Interviewer: What is the target, and where does the binder sit?

Designer: It is a DUF2493 domain-containing protein from Burkholderia. The site spans strands bearing aromatic and aliphatic side chains, plus neighbouring loops and helices. Every structure and outcome here is computed rather than measured.

Interviewer: The target sequence is: MTTTIEFRRWNGRRKYVFCFWEDGELKIFKDAEVAGRWAERQGFKATFVDGEIKVIVCGGREYQDRERVFSVLDSIHAETPITVLIQGGARGADDMAFQWGLRSKGSGMELITVHAEWKKHGRRAGPIRNAQMLEENPHLVVAFPGGRGTADMVRQAKAAGVPVMEVE

The starting design, an 86-residue helical minibinder, is: SSEKFFEKALEILQELAKMFKKIEESAKRIPEFYLLKIVRAEDNEEILKAVEEAIERGYERMKKIGLDPEAFKKFGDKLLKELRAQ

Is the mutant with binder edits L10->A and R61->E worse at binding than the start?

Designer: Yes, it is predicted to be worse. Binder L10 in helix 1 rests against target Y16, and R61 in helix 3 hydrogen-bonds to the backbone of target A160. The mutant cannot be placed reliably. Losing either contact could matter, but the edits are not separated. The start remains the current lead.

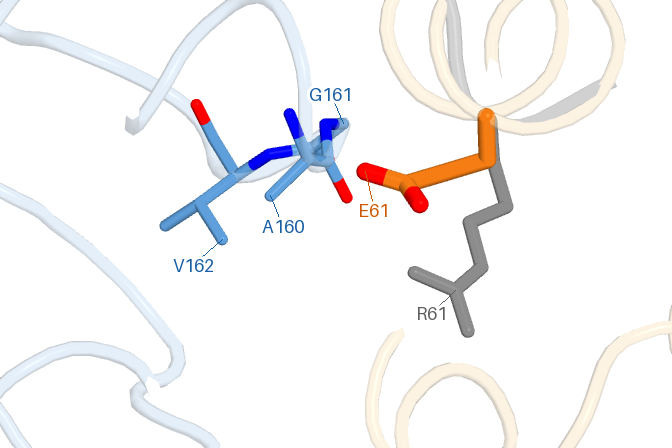
R61->E, overlaid on the earlier pose, with the old side chain gray, the new one orange and target A160, G161 and V162 blue. Only one of the repeated predictions is pictured each time, with dashes for its possible hydrogen bonds; some don't hold up in repeat predictions, and the text doesn't count them.

Interviewer: Rate R29->F with E32->Q: helps, hurts, or neutral?

Designer: Hurts, by prediction. In binder helix 2, R29 touches target H139 and hydrogen-bonds to the N137 backbone, though it sits near the target's positive R8 and K54. Binder E32 forms a salt bridge with R8 and touches target F18. No dependable pose emerges, so any relief of repulsion may be outweighed by lost polar contacts.

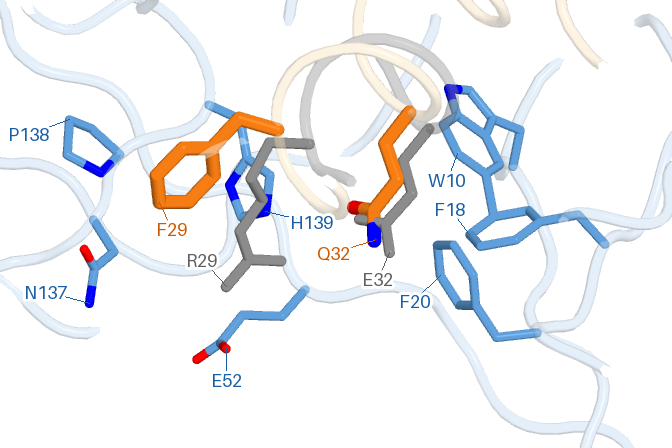
R29->F and E32->Q near target F18, F20, N137 and H139.

Interviewer: Is complex formation favoured or disfavoured by E32->D alone?

Designer: Disfavoured in the model, with no reliable placement. Aspartate keeps the charge but is one carbon shorter, which suggests that reaching target R8 and F18 matters.

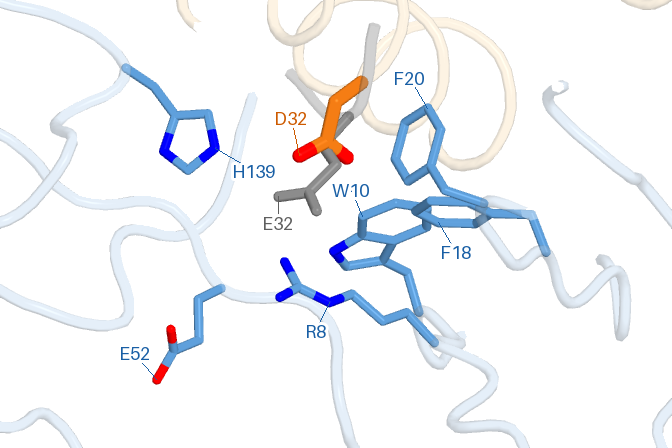
E32->D near target R8, F18, F20 and H139.

Interviewer: Do S26->P and L36->A improve complementarity at the interface?

Designer: Yes, predicted binding improves, and this becomes the current lead. Both sit in helix 2. Binder S26 only grazes target N137, while proline also brushes A160, G161 and V162. Binder L36 contacts target W10, I53 and T80, while alanine keeps only W10. Elsewhere, binder Q14 gains packing against target L26, and binder Y34 loses target P163. A smaller side chain may let the helix settle differently, or proline may stiffen its start, but neither edit can take sole credit.

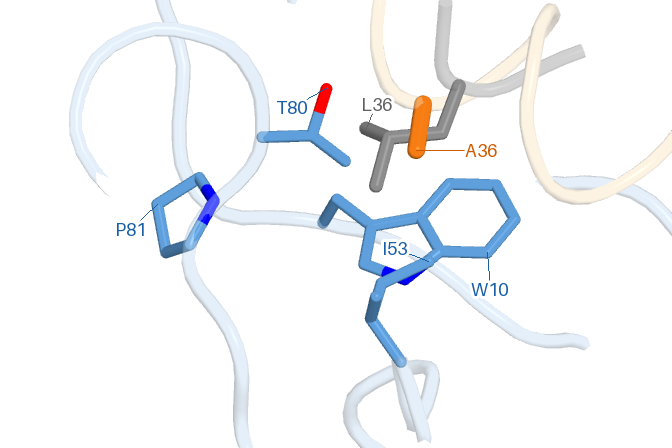
L36->A near target W10, I53, T80 and P81.

Interviewer: Would you expect the D43->L mutant to bind less well than the current lead?

Designer: Yes, far weaker binding is expected. Binder D43 lies in a loop with no persistent target contact, and the mutant has no trustworthy pose, so contacts don't explain this. Perhaps the loop needs a polar residue to hold its shape.

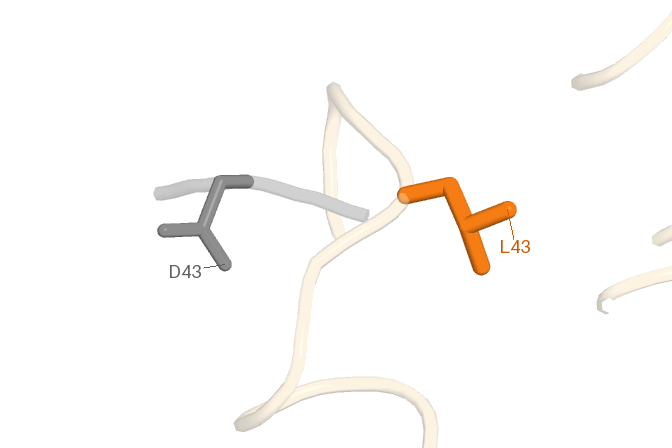
D43->L, overlaid on the earlier pose, with no target residue close enough to draw.

Interviewer: Is the binder improved by K28->M?

Designer: It appears not; the prediction hardly changes, so lysine stays. Both residues lie against target F20 from helix 2, suggesting that lysine contributes its hydrocarbon stem more than its charge.

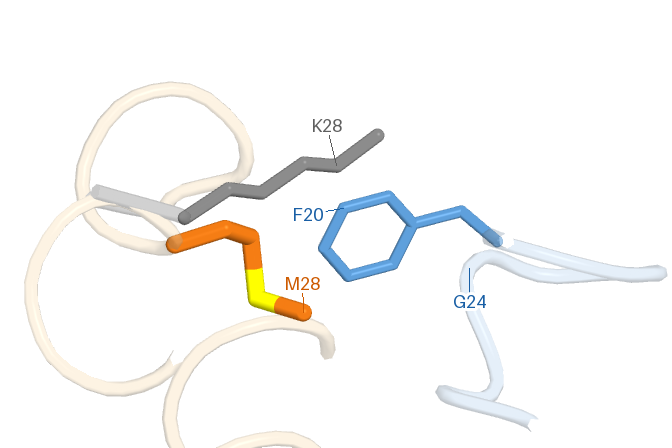
K28->M near target F20 and G24.

Interviewer: Is the L35->V mutant worse at binding than the current lead?

Designer: Yes, it is modelled as worse. Either side chain meets target F18 from helix 2, while binder E3 trades a hydrogen bond with target Y16 for a salt bridge with R14. That offers no clear cause, though valine is shorter and less suited to helices.

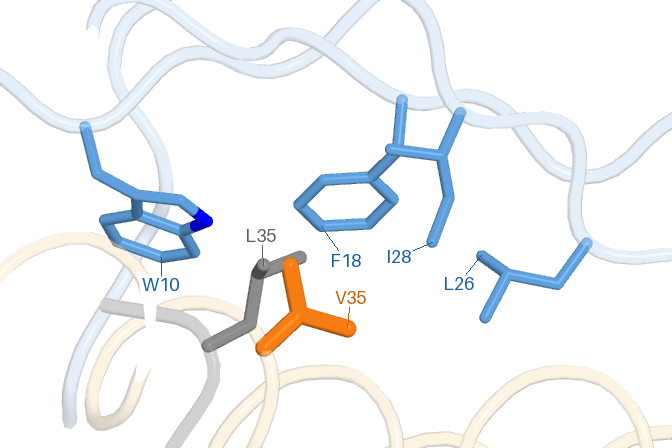
L35->V near target W10, F18, L26 and I28.

Interviewer: Does K28->V help, hurt, or make no difference?

Designer: It hurts predicted binding. Valine still touches target F20, but binder Q14 loses its packing against target L26 and binder F33 loses target I53, although binder E42 gains target R13. Since methionine is tolerated, I infer that this helical position prefers a long, flexible side chain to a short, branched one.

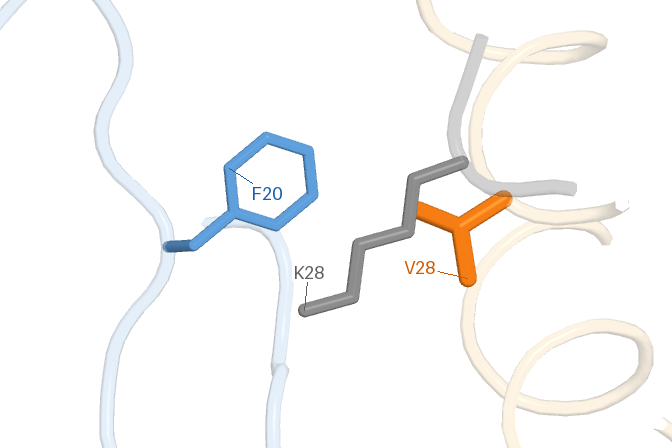
K28->V beside target F20.

Interviewer: Does R40->N favour or disfavour complex formation?

Designer: It is predicted to favour it, and joins the current lead. In helix 2, binder R40 hydrogen-bonds to the backbone of target N11 and touches P81. Asparagine instead bonds to the backbones of target R13, A78 and E79, and binder L13 gains contact with target L26. A compact amide, able to donate and accept hydrogen bonds, plausibly suits these backbone groups.

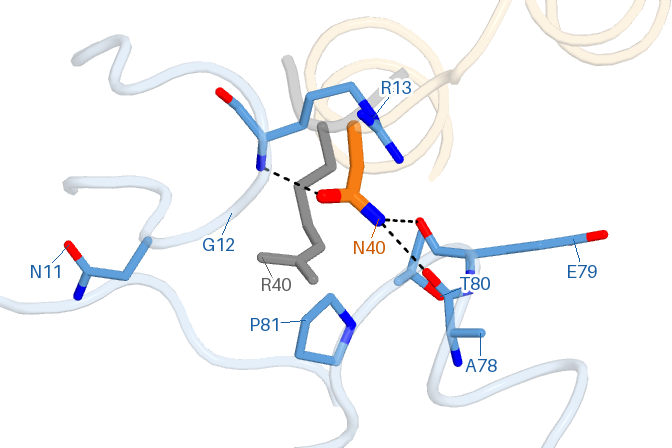
R40->N near target N11, R13, A78, E79 and P81.

Interviewer: Do F33->K and V39->L make the interface more complementary?

Designer: No, computed binding becomes far worse, with no credible pose. From helix 2, binder F33 nestles against target I53, H139 and L140. Binder V39 meets target W10 and Y16 and shares a backbone hydrogen bond with R14. Lysine may bring charge into a largely nonpolar patch, leucine may crowd the aromatics, or both.

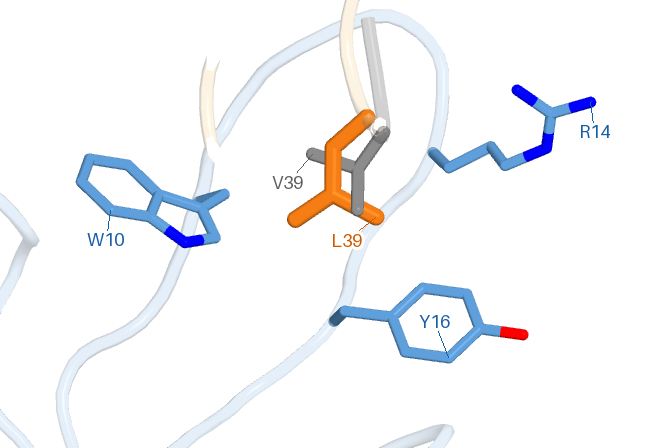
V39->L, overlaid on the earlier pose, near target W10, R14 and Y16.

Interviewer: Would you anticipate weaker binding from P31->A?

Designer: No, far better binding is predicted, and the current lead takes it on. Both residues touch target F20, and binder K18 gains contact with target E25, which hardly explains so large a gain. Proline lacks the backbone hydrogen used in helical bonding, so alanine probably steadies helix 2.

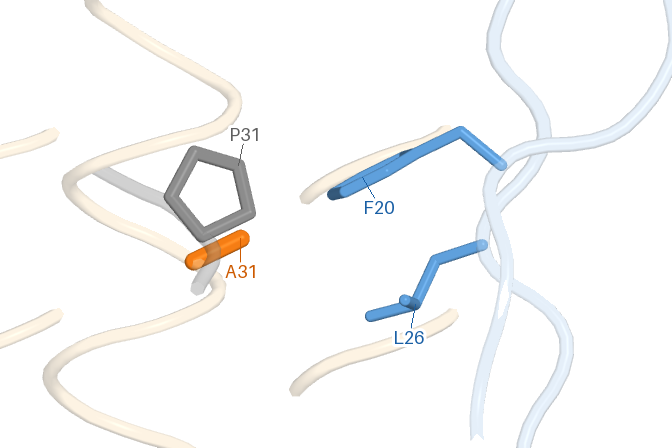
P31->A near target F20 and L26.

Interviewer: Does F33->L improve the binder?

Designer: Apparently not; predicted binding is about the same, so phenylalanine stays. Binder F33 now contacts target I53, T80 and H139, whereas leucine keeps only H139. A smaller hydrophobic side chain seems sufficient.

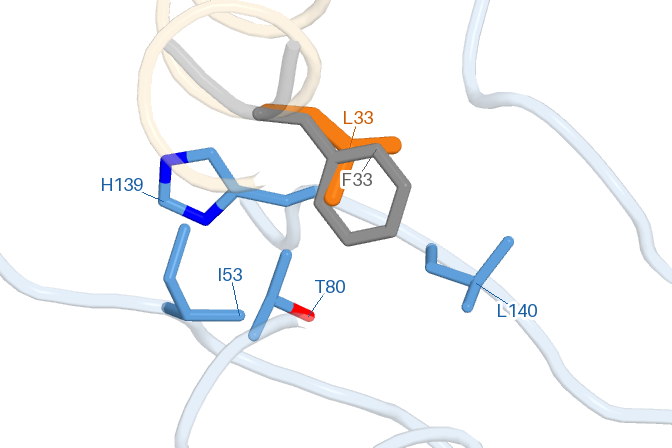
F33->L near target I53, T80, H139 and L140.

Interviewer: Is the mutant combining F33->L and D43->S worse than the current lead?

Designer: No, it is predicted to be equivalent, and neither edit is kept. Leucine again retains only target H139, while the loop serine, like aspartate, makes no lasting target contact.

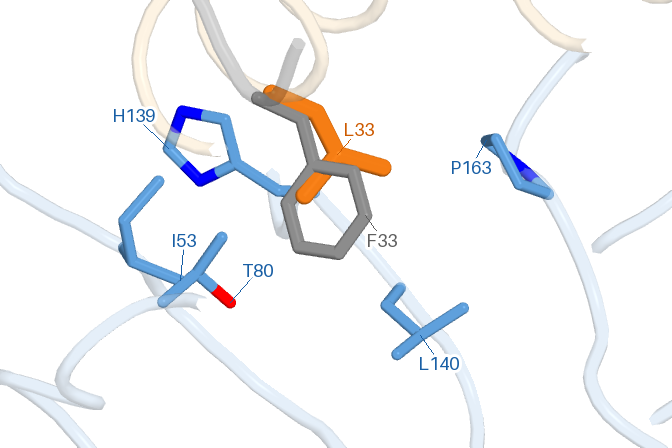
F33->L near target I53, T80, H139, L140 and P163.

Interviewer: How do you rate D43->S by itself?

Designer: Neutral in the prediction, so aspartate stays. Neither residue engages the target steadily. Binder F33 gains target L140, while binder V39 loses its backbone bond to target R14. Set beside the leucine mutant, this suggests the loop prefers small polar residues, charged or not.

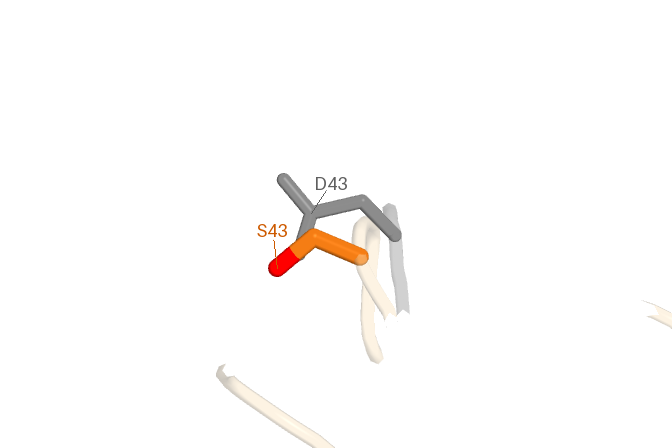
D43->S, with no target residue close enough to draw.

Interviewer: Is complex formation favoured or disfavoured by K18->A?

Designer: Neither; modelled formation is essentially unaffected, and the edit is not kept. Alanine in helix 1 gives up lysine's contact with target E25, and binder E32 loses its salt bridge with target R8. Neither interaction seems essential in this design.

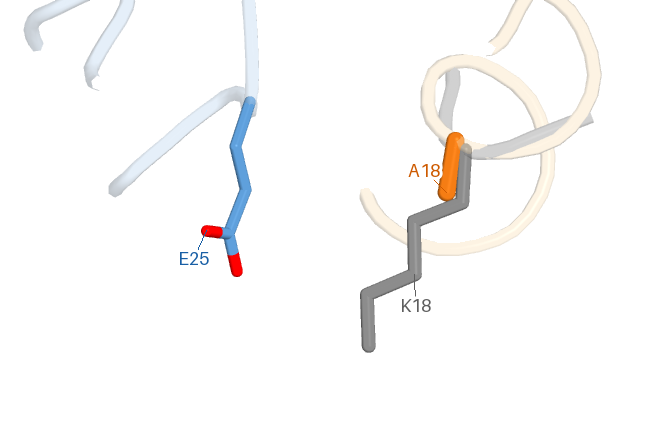
K18->A near target E25.

Interviewer: Which design is best overall?

Designer: The one carrying S26->P, P31->A, L36->A and R40->N. It is predicted to bind far better than the start, with a confidently modelled interface.

Its sequence is: SSEKFFEKALEILQELAKMFKKIEEPAKRIAEFYLAKIVNAEDNEEILKAVEEAIERGYERMKKIGLDPEAFKKFGDKLLKELRAQ

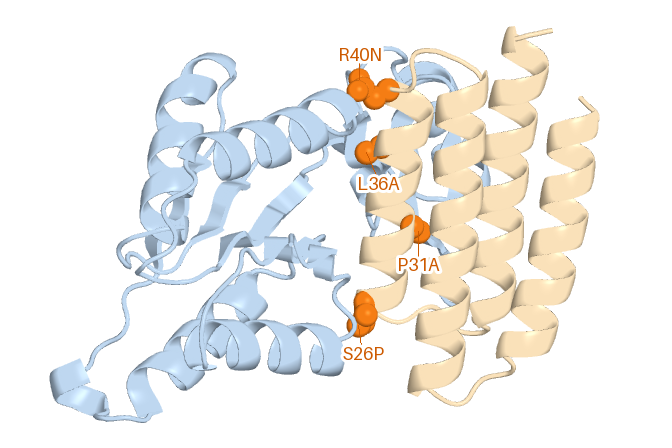
The final complex, with the target pale blue, the binder pale orange and side chains that differ from the start as orange spheres.

Interviewer: What does this target want from a binder?

Designer: The predictions favour an interface carried by helix 2, supported by hydrophobic F6, L10 and L13 in helix 1 against target Y16, L26 and I28. Facing target F20, they favour a long side chain at binder position 28 and alanine at 31. Further along the binder, they favour glutamate at 32, phenylalanine or leucine at 33 beside target H139, leucine at 35 against target F18, and asparagine at 40 bonding to the target backbone. Proline at 26 and alanine at 36 are supported only as a pair, and loop position 43 does best small and polar.

They argue against proline at 31, valine at 28 or 35, aspartate at 32 and leucine at 43. They also disfavour L10->A with R61->E, R29->F with E32->Q, and especially F33->K with V39->L, though the blame within each pair is unresolved.